User: The target is a DUF3630 family protein from Niastella, possibly just one domain of it.
Target sequence: MILQTVNGYCEAVLMGVCDAALFHKTTEWLCEKIGITFKSKIEQAGSLVWQFQFEGAMMVLRYDPEAGIFICPAAFSQATGDDQAAFKKLAETLYAS
Starting 88-residue minibinder: EPPITVEFDDDVDPADIRLLIEAVLYFFRRRYRRFRRRLRAGGGGAGAEEAAFRRYLRAPLRPILRAIRARNPDLVFDEDETFDAIFQ

Co-folded model of the target and the binder:
């Protein structure tokens, strides 16, 4: 599992540089296999930040055309211990798949 | 500056709307970090340039926050505090 800290928050790297089609396939996979629902979708210039709930905590799935696909707690650097615990469970679930 | 598109469900919990605002601020924080890197590379700690850049960021954030508030009339947040959170 690749966990990294960038700008004061922890994130999991799901995929390196890729196109938006792979991001949308990732969203479909999350909905189907993990059973989440995206609650908000934010876009600027091809970069995407989509929010979903997992085990009582809000997460974001991020896409950057120059960097790839990432997941982190929706509160970023303000994530609580409970948020980080749910994030860790999510990351373990995704990497076990 | 390319526009930021925001879509969210009408029945989002008010607590979750604060996290929606954090997702919007992610894009503004990214732009601020790029500005700070450029300022440091130019060898300057120019307070006037930073103050001007902060004012420049406020204009595009304001309509986004007002659109969020219009769809969530019970949600209380301060536009100035939200804007300042970019620089925390």
């Amino acid at each position: 599992m690749i966990l990294q800290t960038v700008n004061g928050y922890c994130e999991a790297v799901l995929m390196g540089v890729c196109d938006a089609a792979l991001f949308h396939k990732t969203t479909e996979w999350l909905c189907e296999k993990i059973g989440i629902t995206f609650k908000s979708k934010i876009e600027q210039a091809g970069s995407l930040v989509w929010q979903f709930q997992f085990e009582g905590a809000m997460m974001v799935l991020r896409y950057d055309p120059e960097a790839g696909i990432f997941i982190c707690p929706a509160a970023f650097s303000q994530a609580t211990g409970d948020d980080q615990a749910a994030f860790k469970k999510l990351a373990e679930t995704l990497y076990a798949s | 500056e390319p526009p930021i598109t925001v879509e969210f469900d009408d029945d989002v919990d008010p607590a979750d709307i604060r996290l929606l605002i954090e997702a919007v601020l992610y894009f503004f924080r990214r732009r601020y970090r790029r500005f700070r890197r450029r300022l440091r590379a130019g060898g300057g700690g120019a307070g006037a340039e930073e103050a001007a850049f902060r004012r420049y960021l406020r204009a595009p954030l304001r309509p986004i926050l007002r659109a969020i508030r219009a769809r969530n009339p019970d949600l209380v947040f301060d536009e100035d505090e939200t804007f300042d959170a970019i620089f925390q």
What is the site like?

Advisor: It is the edge and face of a β-sheet. A binder strand pairs with the target's stretch from Lys39 to Glu43, while the binder's first helix lies across the target's Ile42, Val49, Met58 and Phe76. All structures and binding effects here are computed, not measured. Each step makes replacements in the binder and is compared with the parent, the best design so far.

User: Assume serine in place of Ile4, which rests on the target's Gln44, and leucine in place of Arg33, which touches its Asn7. Is binding predicted to drop?

Advisor: Yes, sharply, and the model cannot place the binder reliably. Serine may be too small and polar to stand in for isoleucine, though the leucine could also be responsible. The parent stays.

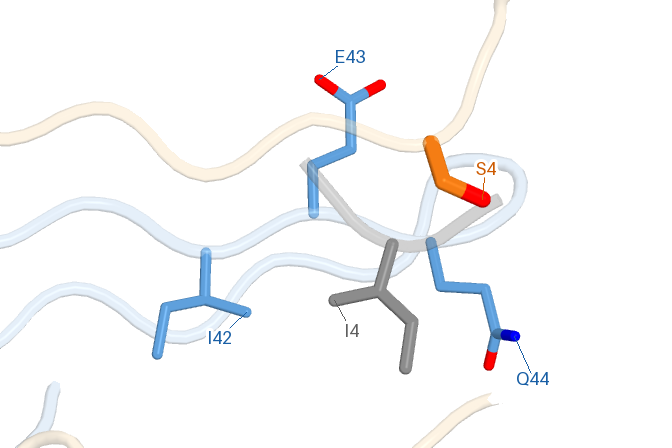
Serine in place of Ile4, overlaid on the parent's pose near the target's Ile42, Glu43 and Gln44, with the old side chain gray, the new one orange and target residues blue. These views use one predicted model apiece and draw its polar contacts as dashes; some don't hold up in repeat predictions, and the text doesn't count them.

User: Take isoleucine in place of Thr5, whose backbone pairs with the target's Glu43, and histidine in place of Val6, which contacts its Ile42. Which binds more tightly, variant or parent?

Advisor: The parent, by a wide predicted margin. The variant has no dependable pose. A bulky, polar histidine may fit poorly against Ile42, but the two replacements are not separated.

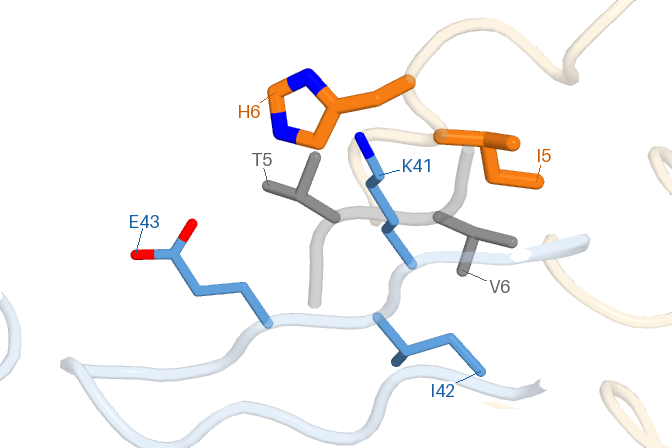
Isoleucine in place of Thr5 and histidine in place of Val6, overlaid on the parent's pose beside the target's Lys41, Ile42 and Glu43.

User: I need a binder at least as good as the parent. Does arginine in place of Glu1, with glycine in place of Leu20, clear that bar? Glu1 hydrogen-bonds to the target's Gln44, and Leu20 sits on its Ile42.

Advisor: No, it is predicted to fall far short, with no convincing placement. Glycine removes a hydrophobic side chain and tends to destabilize helices, so it is a plausible culprit.

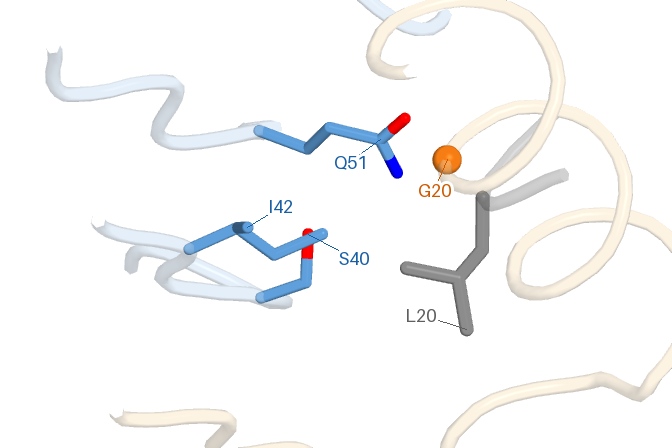
Glycine in place of Leu20, with the target's Ser40, Ile42 and Gln51.

User: How is the favourability of binding affected by glutamine in place of Asp16, which lies against the target's Met58, and glycine in place of Glu49, which has no steady target contact?

Advisor: It goes up in the prediction, making this the new parent. Gln16 only grazes the target's Gln51 and Met58, and Gly49 makes no lasting contact. Removing a charge beside methionine might help, but the contacts don't explain the gain.

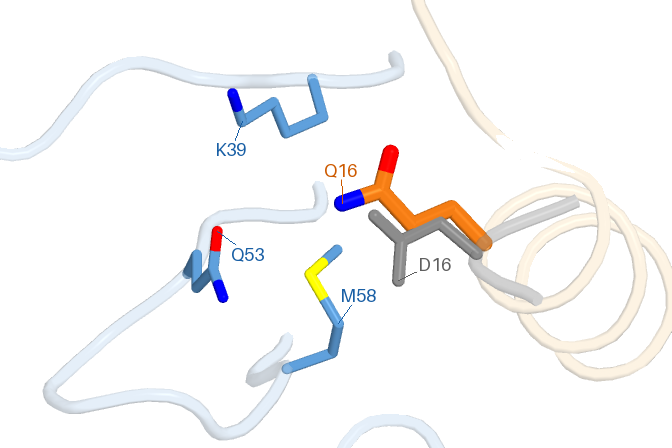
Glutamine in place of Asp16, with the target's Lys39, Gln53 and Met58.

User: Consider phenylalanine in place of Ile4, leucine in place of Phe8 and glutamine in place of Asp9. The old residues meet the target's Gln44, Ser40 and Lys39 backbone, respectively. Is this a gain-of-binding variant?

Advisor: No, it is predicted to lose heavily and is set aside. Those contacts survive, while Phe4 also reaches the target's Ile42 and Gln9 leans on its Lys39. The contacts give no clear cause, though losing a negative charge near that lysine may matter.

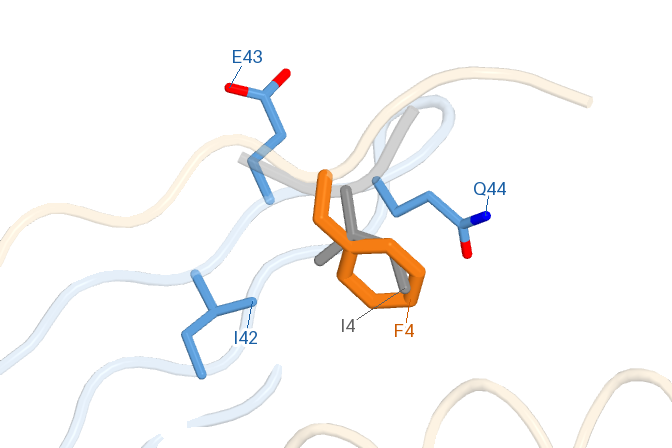
Phenylalanine in place of Ile4, with the target's Ile42, Glu43 and Gln44.

User: Assume isoleucine in place of Phe8, glutamine in place of Phe27 and histidine in place of Pro60. Phe8 touches the target's Ser40, Phe27 covers its Ile42, Glu43, Gln44, Ser47 and Val49, and Pro60 has no steady contact. Is binding predicted to drop?

Advisor: No, it is predicted to rise, and all three are carried forward. The pose shifts. Gln27 rests on the target's Val49 and hydrogen-bonds to its Arg62 and the backbone of its Tyr63. His60 bonds to the target's Gln44, while Ile8 makes only glancing contact. The binder's Asp11 gains a salt bridge to the target's Lys39, though hydrogen bonds from the backbones of binder Pro2 and Leu19 disappear. The new polar partnerships probably outweigh the lost aromatic packing.

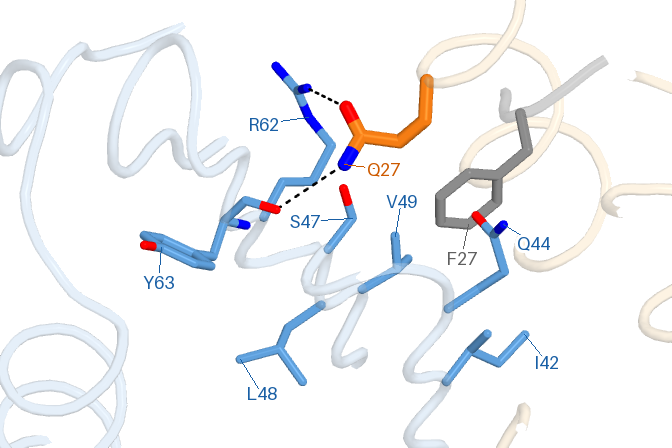
Glutamine in place of Phe27, with the target's Ile42, Gln44, Ser47, Val49, Arg62 and Tyr63.

User: Next is isoleucine in place of Thr5, still paired with the target's Glu43, and tyrosine in place of Ile64, which nestles against its Ile42 and Gln44. Does variant or parent bind more tightly?

Advisor: The parent is predicted to be much tighter, and the variant's placement is uncertain. Tyrosine may crowd this spot, but Ile5 has now appeared in two large losses and is also suspect.

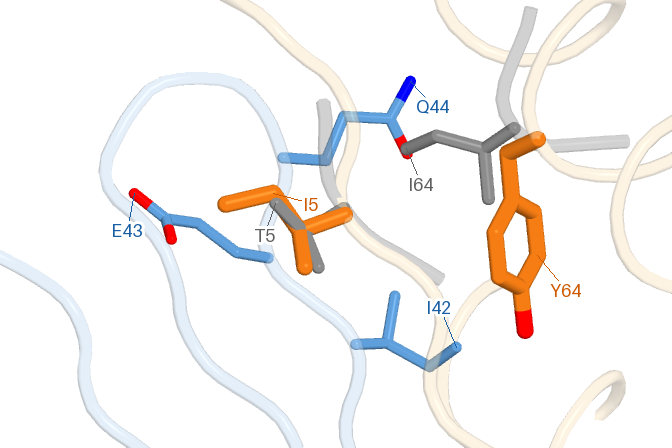
Isoleucine in place of Thr5 and tyrosine in place of Ile64, with the target's Ile42, Glu43 and Gln44.

User: Does serine in place of Pro2, with tyrosine in place of Arg38, at least match the parent? Pro2 now has no steady contact, and Arg38 just brushes the target's Glu66.

Advisor: Yes, it is predicted to be about equal, so the parent stays. Neither new residue holds onto the target. A few contacts appear elsewhere without evident benefit, and both positions seem peripheral in this parent.

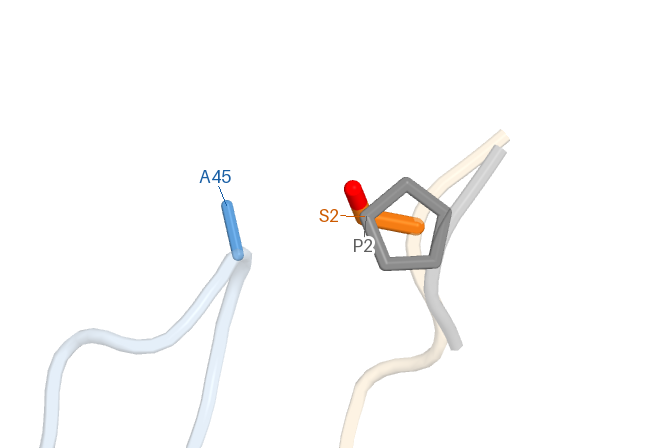
Serine in place of Pro2, near the target's Ala45.

User: What happens to the favourability of binding with tyrosine in place of both Asp9 and Leu20? Asp9 pairs with and lies against the target's Lys39, and Leu20 touches its Ser40, Ile42 and Gln51.

Advisor: It falls steeply in the prediction, leaving no reliable pose, so neither is kept. Together with the glycine result, this suggests position 20 needs a medium-sized side chain, although Asp9 is lost here too.

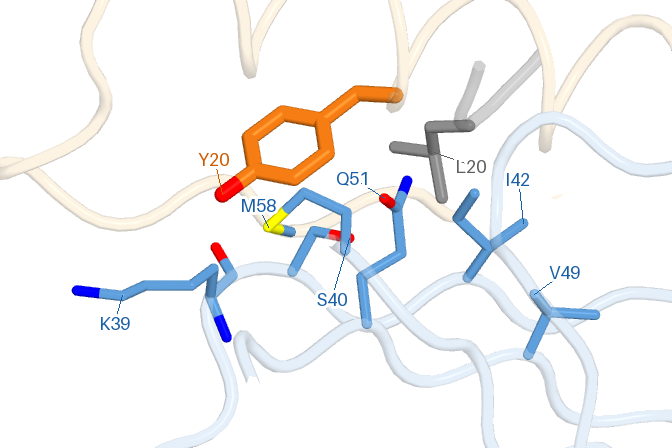
Tyrosine in place of Leu20, with the target's Ser40, Ile42, Val49 and Gln51.

User: Is aspartate in place of Pro3, with glutamine in place of Arg31, a gain-of-binding variant? Pro3 skims the target's Glu43, and Arg31 hydrogen-bonds to its Gln44 and Ser47.

Advisor: Yes, it is predicted to gain, and it becomes the parent. Unlike proline, Asp3 has a backbone NH, and it forms a backbone hydrogen bond with the target's Ala45, despite bringing a like charge near Glu43. Gln31 keeps only the Gln44 bond. The binder's Leu19, Tyr26 and Arg30 gain polar links to the target's Gln51, Tyr9 and Asp64, respectively. Longer strand pairing may contribute.

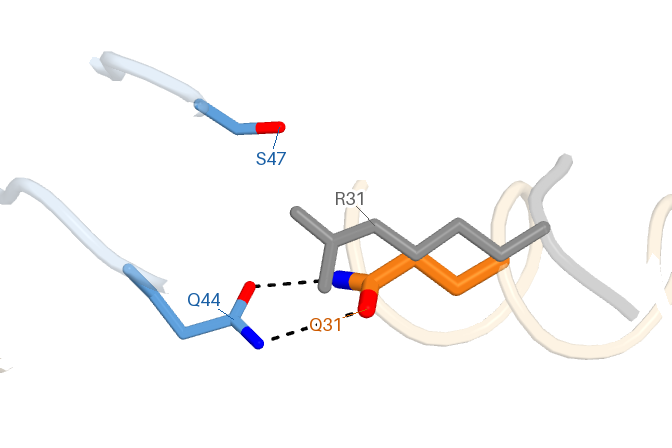
Glutamine in place of Arg31, with the target's Gln44 and Ser47.

User: Assume lysine in place of Thr5, the backbone partner of the target's Glu43, and glutamate in place of the binder's Arg66, which has no steady contact. Is binding predicted to drop?

Advisor: No, it is predicted to improve, and both are kept. Lys5 preserves the pairing and lays its side chain along Glu43. The binder's Glu66 stays clear of the target, while its Tyr56 gains a hydrogen bond to the target's Gln44. A long, positive side chain plausibly suits this acidic neighbour better than threonine or isoleucine, although no salt bridge appears.

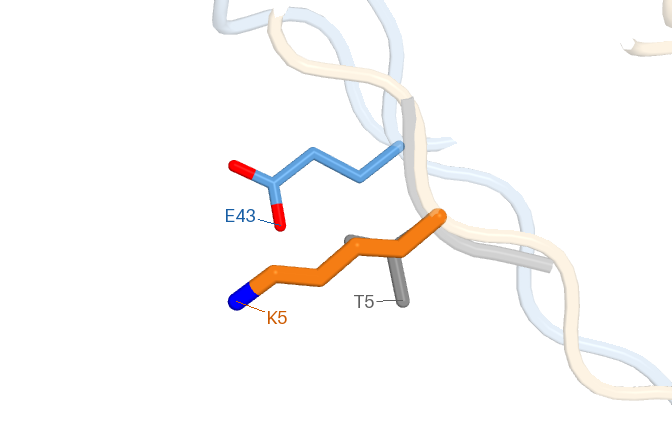
Lysine in place of Thr5, beside the target's Glu43.

User: Take aspartate in place of Glu22, glutamine in place of Val24, methionine in place of Phe28 and glutamate in place of Ala41. Glu22 and Val24 graze the target's Phe76 and Ile42 respectively, Phe28 rests on its Gln44, and Ala41 has no steady contact. Which is tighter, variant or parent?

Advisor: The variant is predicted to be, and it takes over as parent. Gln24 presses against Ile42 and hydrogen-bonds to Gln44, while the other three change little in their contacts. The binder's Glu7 gains a salt bridge to the target's Lys41, Asp3 no longer sits close to the target's Glu43, and Tyr56 loses its bond. Glutamine's reach and amide tip offer a likely, though unisolated, explanation.

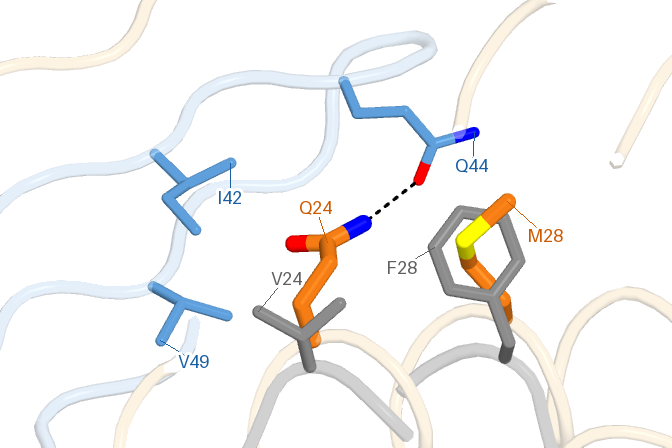
Glutamine in place of Val24 and methionine in place of Phe28, with the target's Ile42, Gln44 and Val49.

User: Does valine in place of Ile4, with glutamate in place of Leu19, meet the parent's standard? Ile4 touches the target's Gln44. Leu19 contacts its Met58, Ala74 and Ala75 and bonds through the backbone to its Gln51.

Advisor: Yes, it roughly matches in the prediction, without displacing the parent. Val4 keeps the Gln44 contact, so a similar branched side chain seems adequate. Glu19 retains only the two alanines, but the backbone of binder Gln16 picks up Gln51, perhaps compensating.

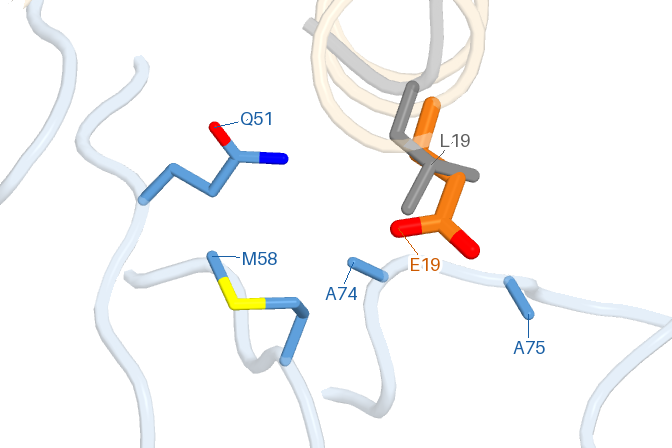
Glutamate in place of Leu19, with the target's Gln51, Met58, Ala74 and Ala75.

User: Take glutamate in place of that same Leu19, now with glutamate in place of Asp74 and serine in place of Thr82, two binder residues without steady contacts. How does the favourability of binding change?

Advisor: It is predicted to be essentially unaffected, and the parent stays. Again Glu19 keeps the target's alanines and Gln16 takes over the Gln51 bond, while the other two remain off the interface. Both Glu19 variants lose the salt bridge from binder Glu7 to target Lys41, so that bridge looks dispensable.

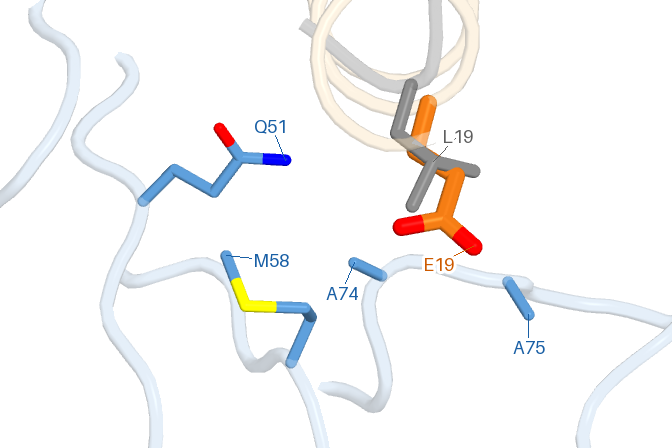
Glutamate in place of Leu19, beside the target's Gln51, Met58, Ala74 and Ala75.

User: Is methionine in place of both Asp9 and Gln24 a gain-of-binding variant? Asp9 lies along the target's Lys39, and Gln24 engages its Ile42 and Gln44.

Advisor: No, a large loss is predicted, so it is dropped. Met9 keeps the pairing and adds the target's Thr37. Met24 still touches Ile42 but loses the hydrogen bond to Gln44, as does the binder's Gln31. Those bonds may be the cost, though every variant lacking Asp9 has also fared badly.

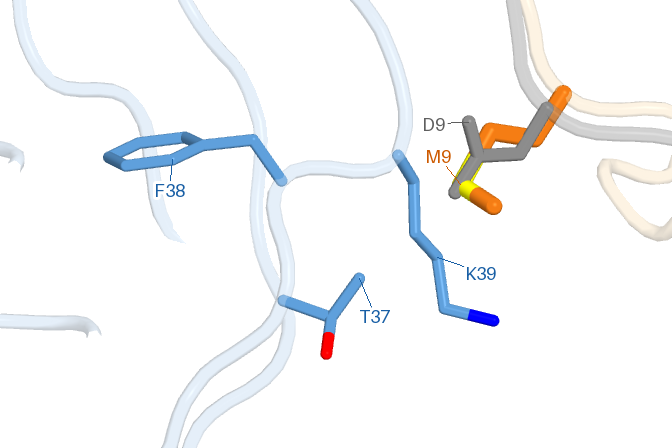
Methionine in place of Asp9, with the target's Thr37, Phe38 and Lys39.

User: Assume tryptophan in place of Tyr56, which skims the target's Gln44 and Ala45, and methionine in place of Ile64, which sits on its Ile42 and Gln44. Is binding predicted to drop?

Advisor: Yes, greatly, and the parent stands. Trp56 settles on Ala45, Met64 keeps only Ile42, and the binder's His60 loses its bond to Gln44. Weaker engagement of that glutamine is a plausible cause. Compact isoleucine may fit here better than either methionine or tyrosine.

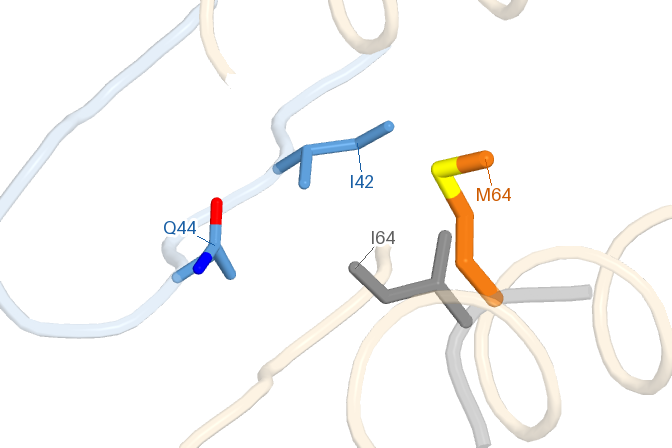
Methionine in place of Ile64, with the target's Ile42 and Gln44.

User: Take glycine in place of Glu7, which has backbone pairing and a salt bridge with the target's Lys41, and alanine in place of Leu20, which contacts its Ser40, Ile42 and Gln51. Is variant or parent tighter?

Advisor: The parent, by far, in the prediction. The variant finds no trustworthy pose. Glycine may loosen the strand, and alanine probably leaves a gap over Ile42.

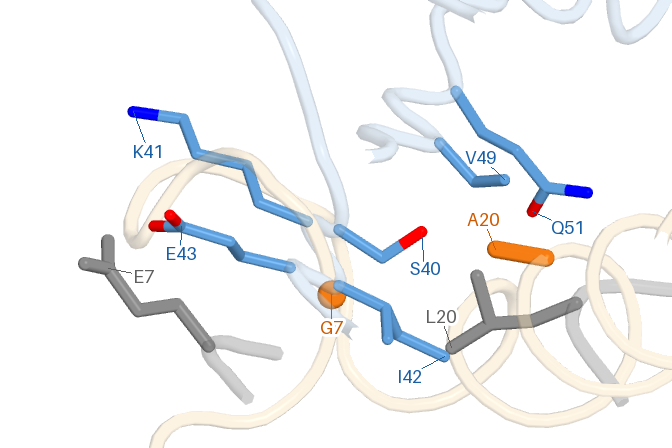
Glycine in place of Glu7 and alanine in place of Leu20, overlaid on the parent's pose with the target's Ser40, Lys41, Ile42 and Gln51.

User: Which design is best overall?

Advisor: The parent that emerged with Asp22, Gln24, Met28 and Glu41. It is predicted to bind far better than the start, with a confidently modelled interface.
Final sequence: EPDIKVEIDDDVDPAQIRLLIDAQLYQMRRQYRRFRRRLREGGGGAGAGEAAFRRYLRAHLRPILEAIRARNPDLVFDEDETFDAIFQ

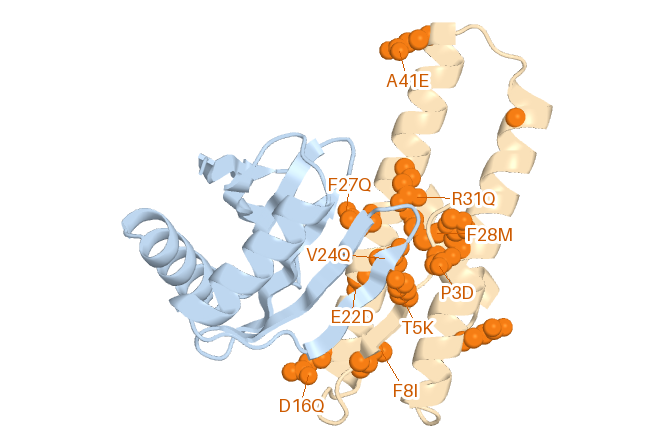
The final complex, with the target pale blue, the binder pale orange and side chains that differ from the start as orange spheres.

User: What does this target want from a binder?

Advisor: The predictions favor a strand whose positions 5, 7 and 9 pair with the target's Glu43, Lys41 and Lys39, carrying complementary charges: Lys5, Glu7, Asp9 and nearby Asp11. They favor medium-sized hydrophobic residues over the target's Ile42, namely the binder's Val6, Leu20 and Ile64, with isoleucine or valine at position 4.

Around that core, they favor hydrogen bonding. The binder's Gln24, Gln31 and His60 surround the target's Gln44, while binder Tyr26 and Gln27 engage the target's Arg62. Binder Arg34 and Arg38 meet the target's acidic Asp64–Glu66 region, and position 19 tolerates glutamate.

The predictions argue against shrinking or enlarging Leu20, replacing Asp9 or Ile64, putting isoleucine at position 5 or glycine in the strand, and giving up hydrogen bonds to the target's Gln44 for hydrophobic bulk. Since the replacements always came in groups, each single-position preference remains an inference.